# Designing a nanobody against an ArsR family regulator

The target is a DNA-binding transcriptional ArsR family regulator from Actinomycetes.

Target sequence: MGDQAYEPASELFRVLSAPLRLSIIDRLTRGPAPVHELVSATGQSQPLISQHLRVLRSAKLIRVDTQGRERIYSLADEHVAHIVSDAIRHTREPYTDTGNSETDS

Starting nanobody, numbered sequentially: EVQLVESGGGLVQPGGSLTLSCAASGSGLRIYWMAWYRQAPGKKRELVAGINKFGYTDYMDSVKGRFTISRDNAKNSVYLQMNSLRAEDTAVYYCAAQISLSGRLELYWGQGTLVTVSS

Predicted starting complex, target first:
Amino acid sequence: MGDQAYEPASELFRVLSAPLRLSIIDRLTRGPAPVHELVSATGQSQPLISQHLRVLRSAKLIRVDTQGRERIYSLADEHVAHIVSDAIRHTREPYTDTGNSETDS
Amino acid sequence: EVQLVESGGGLVQPGGSLTLSCAASGSGLRIYWMAWYRQAPGKKRELVAGINKFGYTDYMDSVKGRFTISRDNAKNSVYLQMNSLRAEDTAVYYCAAQISLSGRLELYWGQGTLVTVSS
Repeated sequence: MGDQAYEPASELFRVLSAPLRLSIIDRLTRGPAPVHELVSATGQSQPLISQHLRVLRSAKLIRVDTQGRERIYSLADEHVAHIVSDAIRHTREPYTDTGNSETDS
Repeated sequence: EVQLVESGGGLVQPGGSLTLSCAASGSGLRIYWMAWYRQAPGKKRELVAGINKFGYTDYMDSVKGRFTISRDNAKNSVYLQMNSLRAEDTAVYYCAAQISLSGRLELYWGQGTLVTVSS
């Protein structure tokens, strides 16, 4: 299998490499949200959140639906939800035999 | 075709209780997330409560302690137990679901059920 077989996965991880994009995806694992809920959950400015939402949408990792005049963002891919959740859980686990530090969500 | 069918709406007195039900119909459904939204006249549709496939729940502040969301995965159903109802809970309540089709998540909406809280 050549290097080109891994380019789509490599691009996925490149898109996921930003802490703010990970936090947006993590919030969306709990359900769809409008921009103001993502602003509240992350503590970042709305222009910055909107910029990262465009990156995630262009990468087809999120969808947007319009309800009335409000845009509601949701995960497009269950696999990405699992990948991000597992990565966050993994990085929060201690390297000890006790293994009792806990991941949430 | 996936259809979300709500039931349980109606007229109830302040302080009363109602249970809303929503069932997703269709073959081979894998439901990632289900929720209730509500919309009162002249207001934005707002999330009331949601629950994902891992059991994580979220509630709007004004309903915490009064409303409980639960799901029955075998029936592809979500329920909203509404206790201590107030006039401001009057709205059309909409079921929503994220359903996985071959790993891709799609968002579906029901047609709504009216809840009126009035003496």

All structures and outcomes here are computed predictions, not measurements.

## Around target T29–P32 and L75–H82

Problem: Binder W33, in CDR1, lies against target R30, G31 and P32 and hydrogen-bonds to the target R30 backbone. What does W33F do?

Solution: Predicted affinity is about unchanged, so the starting design stays. Phenylalanine keeps the packing without the hydrogen bond, suggesting that the ring matters more, although new contacts elsewhere may compensate.

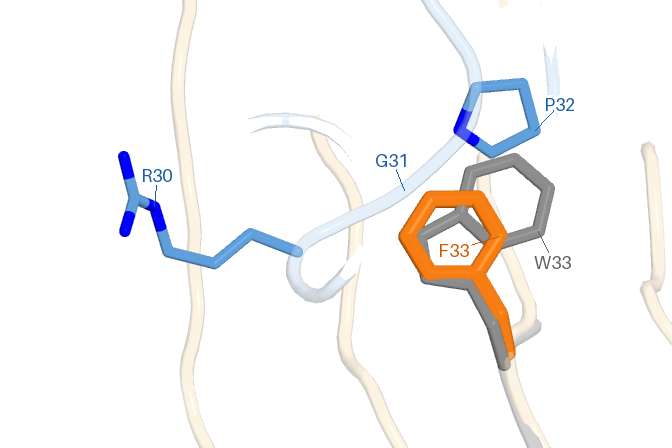
W33F beside target R30, G31 and P32, with the old side chain gray, the new one orange and target residues blue. Dashes in these pictures mark polar contacts in a single prediction; the description keeps to bonds found in a majority of the models.

Problem: Binder K53 bonds to target E78 and H82, while binder L105 lies along target L75–E78. What follows from K53E with L105A?

Solution: Predicted affinity falls sharply, and no reliable pose emerges. Repulsion from target E78 and lost leucine packing could both contribute.

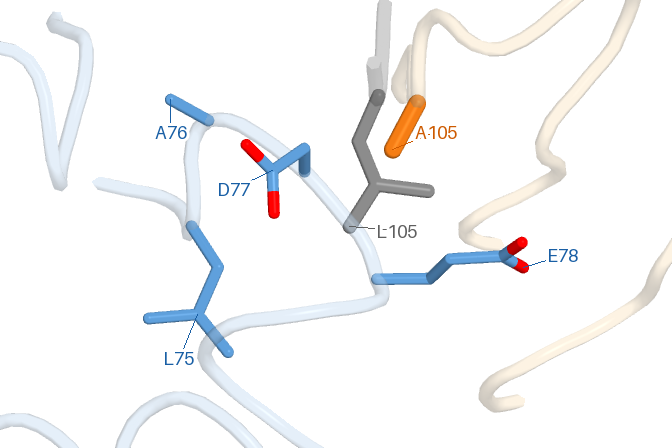
L105A beside target L75–E78.

Problem: Binder W33 covers target R30–P32, and binder F54 meets target H82. How does W33R with F54R fare?

Solution: The design is a far poorer predicted binder, with no dependable placement. Flexible, charged side chains may substitute badly for these rings.

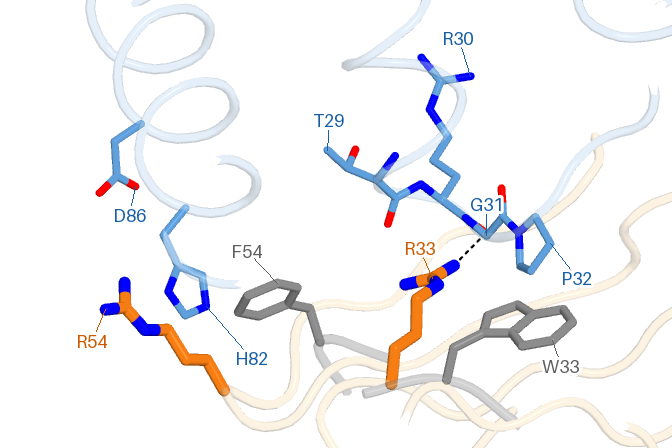
W33R and F54R near target T29–P32 and H82.

Problem: Binder G103 and L105 make backbone hydrogen bonds with target E78 and A76, respectively. What happens with G103K and L105W?

Solution: The modelled interaction gets weaker, and the pose is uncertain. Larger side chains may obstruct the close approach that backbone pairing needs.

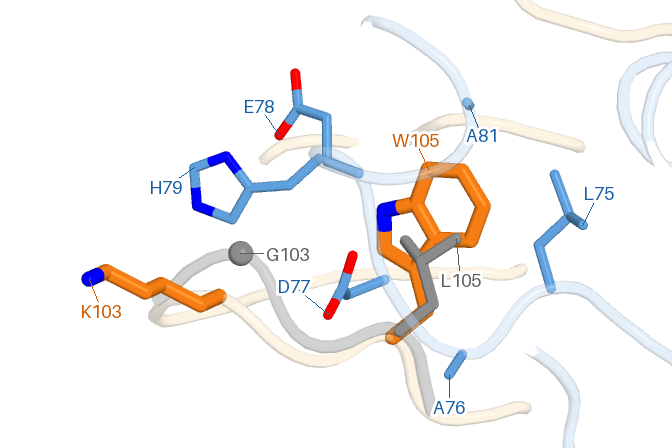
G103K and L105W near target L75–H79.

Problem: Binder R30 forms a salt bridge with target E78, which binder L105 also touches. What about R30L with L105Y?

Solution: This design is predicted to bind much more weakly and cannot be placed reliably. The missing charge, the bulkier ring or both may be responsible.

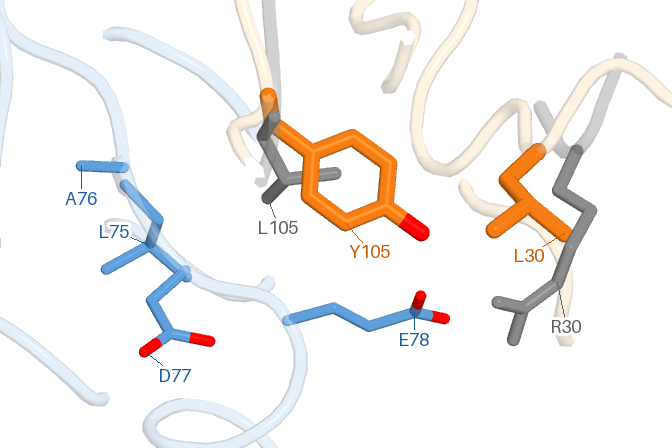
R30L and L105Y, laid onto the earlier pose, near target L75–E78.

Problem: Binder W33 and Q98 both rest on target P32. What do W33T and Q98T do together?

Solution: Predicted affinity falls. Binder T33 packs only against target G31, and binder T98 merely grazes target P32 and S74. The threonines are probably too short to cover this loop.

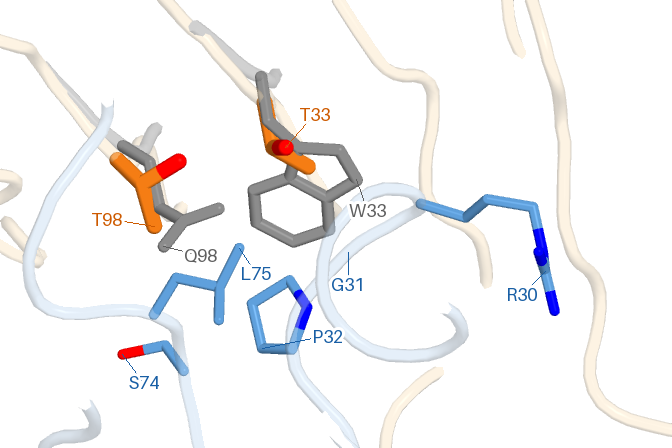
W33T and Q98T near target R30–P32 and S74.

Problem: Binder Y32 contacts target T29 and A81, and binder S100 hydrogen-bonds to target E78. How does Y32W with S100D fare?

Solution: The design is predicted to bind more tightly and becomes the best design so far. Binder W32 keeps a hydrogen bond to the target T29 backbone and also reaches target E78 and H82. Binder D100 puts a like charge near target E78, and binder G103 loses its backbone bond, so the broader ring is the likelier benefit, though this design does not isolate it.

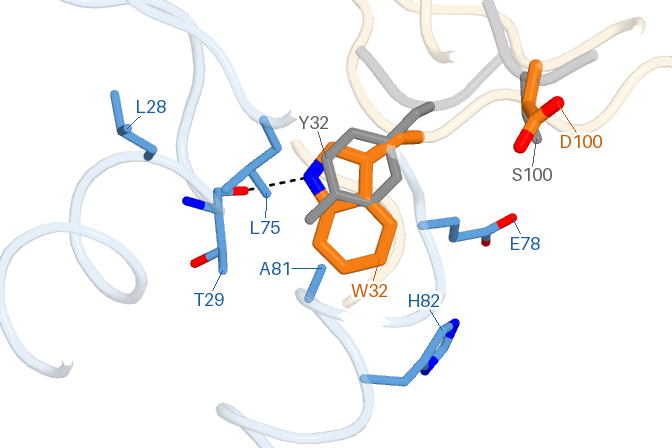
Y32W and S100D near target T29, E78, A81 and H82.

## CDR2 and the target T29–P32 stretch

Problem: Binder D58 only brushes target R30. What does D58F do?

Solution: The modelled interaction gets much weaker, leaving no trustworthy pose. So slight a contact hardly explains this, although aspartate may attract the arginine at a distance.

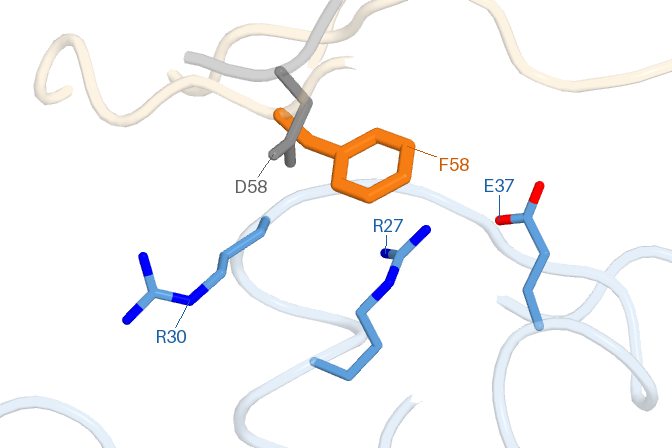
D58F near target R27, R30 and E37.

Problem: Binder N52 hydrogen-bonds to the target T29 backbone. What follows from N52D?

Solution: Predicted affinity falls steeply, and the placement is unresolved. Asparagine can donate a hydrogen bond to a backbone carbonyl, whereas the similarly sized, negatively charged aspartate cannot, which may explain the loss.

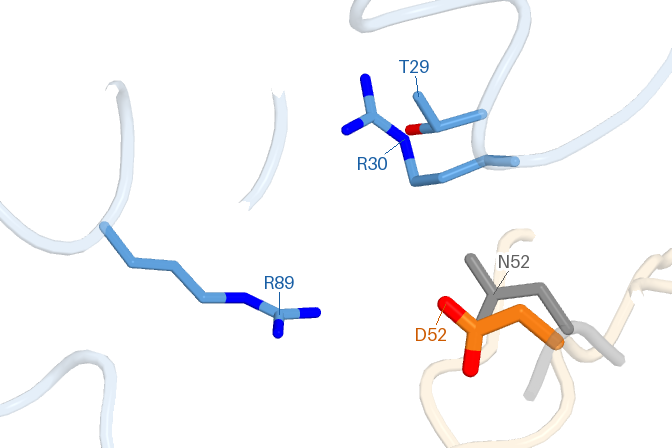
N52D near target T29, R30 and R89.

Problem: Binder W32 spans target T29, E78, A81 and H82, while binder Q98 meets target P32. What about W32K with Q98F?

Solution: The design is predicted to bind far worse, without a credible pose. Lysine may be costly to bury, and phenylalanine may crowd the loop.

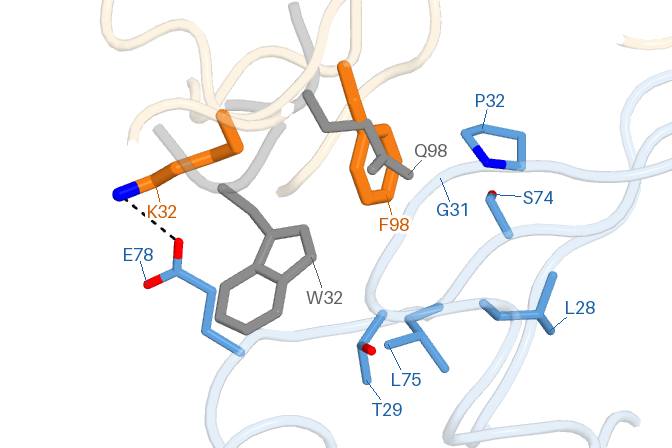
W32K and Q98F near target T29, P32 and E78.

Problem: Binder Y56 leans against target R30. What happens with Y56T?

Solution: Predicted affinity rises, and the edit is carried forward. Threonine still touches target R30, so the contacts offer no clear explanation. A smaller neighbor may give the arginine more room.

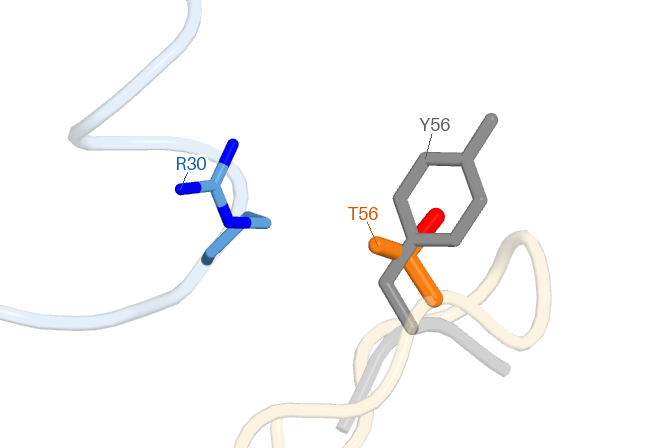
Y56T beside target R30.

## Target R63 and the L75–S85 surface

Problem: Binder W32 reaches target H82, and binder R104 sits near the like-charged target R63. How does W32Y with R104Y fare?

Solution: It is a poorer predicted binder than the best design so far. Binder Y32 misses target H82, binder Y104 scarcely reaches target A76, and binder R30 loses its salt bridge. These losses may outweigh any relief from repulsion.

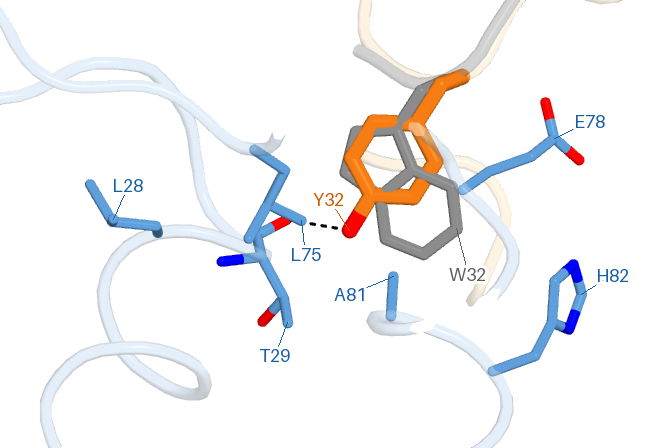
W32Y near target T29, E78, A81 and H82.

Problem: Binder W32 bridges target T29 and the helix bearing target A81, while binder L105 lies along target L75–D77. What do W32L and L105N do?

Solution: The modelled interaction holds about steady, and neither edit is kept. Binder L32 touches target L75 and A81. Binder N105 retains backbone pairing with target A76 and adds hydrogen bonds to target R63 and the target L75 backbone. New polar contacts may offset the lost ring.

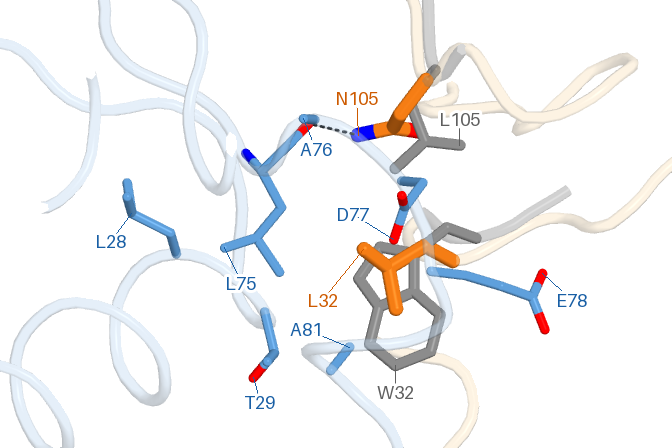
W32L and L105N near target T29, L75–E78 and A81.

Problem: Binder W32 and F54 both contact target H82, and the latter also meets target S85. What follows from W32T with F54Y?

Solution: The design is predicted to bind much more weakly, with no reliable structure for the complex. Threonine may leave a gap, or tyrosine's hydroxyl may fit poorly against the helix.

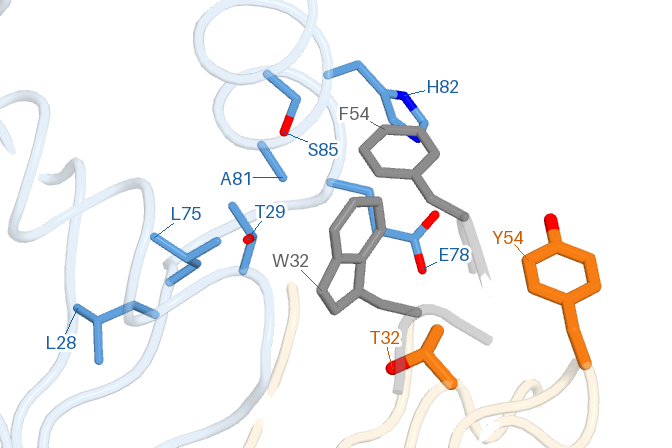
W32T and F54Y near target T29, A81, H82 and S85.

Problem: Binder R30 pairs with the charge of target E78, while binder D100 grazes target D77. What about R30K with D100R?

Solution: The modelled interaction gets stronger, and both edits are kept. Binder R100 forms a salt bridge with target E78 and a hydrogen bond with target H79, while binder K30 and K53 now make no such bridge. Replacing a negative charge with a positive one probably suits this acidic patch, though the edits are not separated.

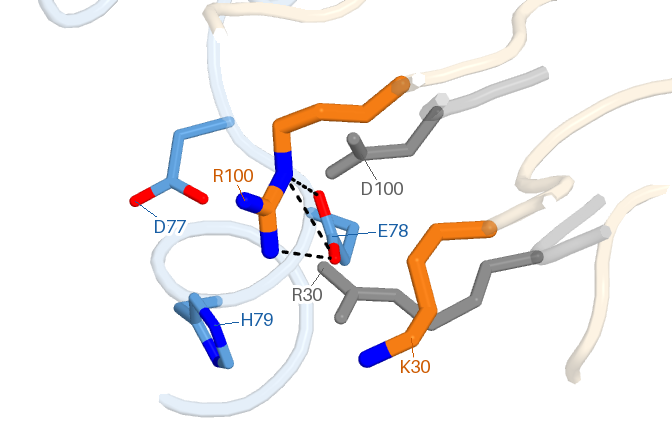
R30K and D100R near target D77, E78 and H79.

Problem: Binder K30 hardly reaches target E78, while binder R100 engages target E78 and H79. How does K30R with R100S fare?

Solution: Predicted affinity is essentially level, so binder K30 and R100 stay. In the variant, binder R30 regains its salt bridge, and binder S100 and G103 hydrogen-bond to target E78. Since either arrangement serves, the previous gain may owe most to removing the aspartate.

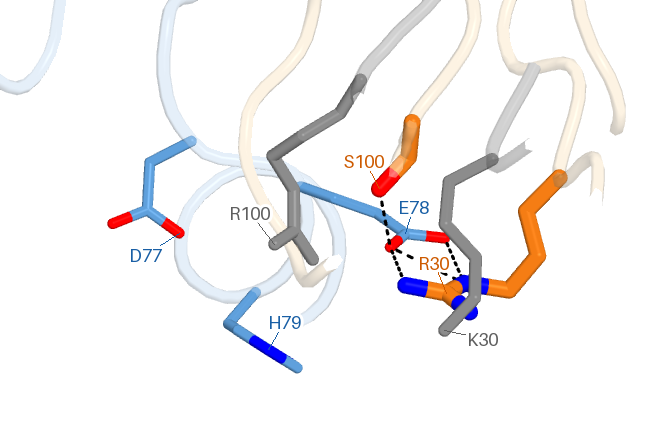
K30R and R100S near target D77, E78 and H79.

## The CDR2 rim

Problem: Binder T57 makes only glancing contact with target R30. What does T57I do?

Solution: The design is predicted to bind about equally well, and the edit is not kept. Isoleucine is just as peripheral, which probably explains the lack of effect.

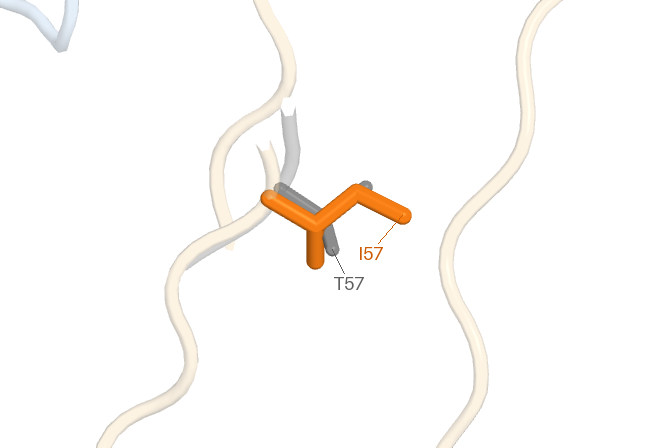
T57I, with no target residue close enough to be drawn.

## The whole interface

The best design overall carries R30K, Y32W, Y56T and S100R relative to the start. It is predicted to bind far more tightly, with moderate confidence in the modelled interface.

Final sequence: EVQLVESGGGLVQPGGSLTLSCAASGSGLKIWWMAWYRQAPGKKRELVAGINKFGTTDYMDSVKGRFTISRDNAKNSVYLQMNSLRAEDTAVYYCAAQIRLSGRLELYWGQGTLVTVSS

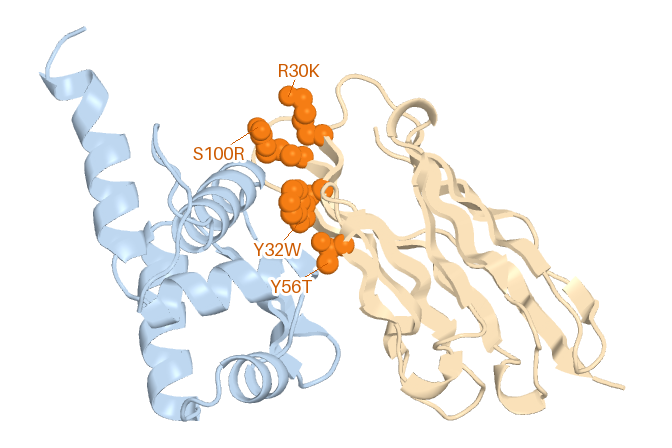
The final complex, with the target pale blue, the binder pale orange and side chains that differ from the start as orange spheres.

The predictions favor an aromatic core: binder W32 between target T29 and H82, tryptophan or phenylalanine at binder position 33 over target R30–P32, and binder F54 against target H82 and S85. Around it, they favor binder N52 for its bond to the target backbone, and binder T56 and D58 beside target R30, with which the aspartate forms a salt bridge in the final model.

Target E78 appears to want a positive partner, supplied by arginine at binder position 30 or 100. Binder position 105 pairs with the target A76 backbone, either as leucine or, alongside W32L, as asparagine.

The predictions argue against N52D and D58F. Less certainly, because the evidence comes from paired edits, they also disfavor acidic side chains near target E78, threonine or positive charges in the aromatic core, and alanine or bulky rings at binder position 105.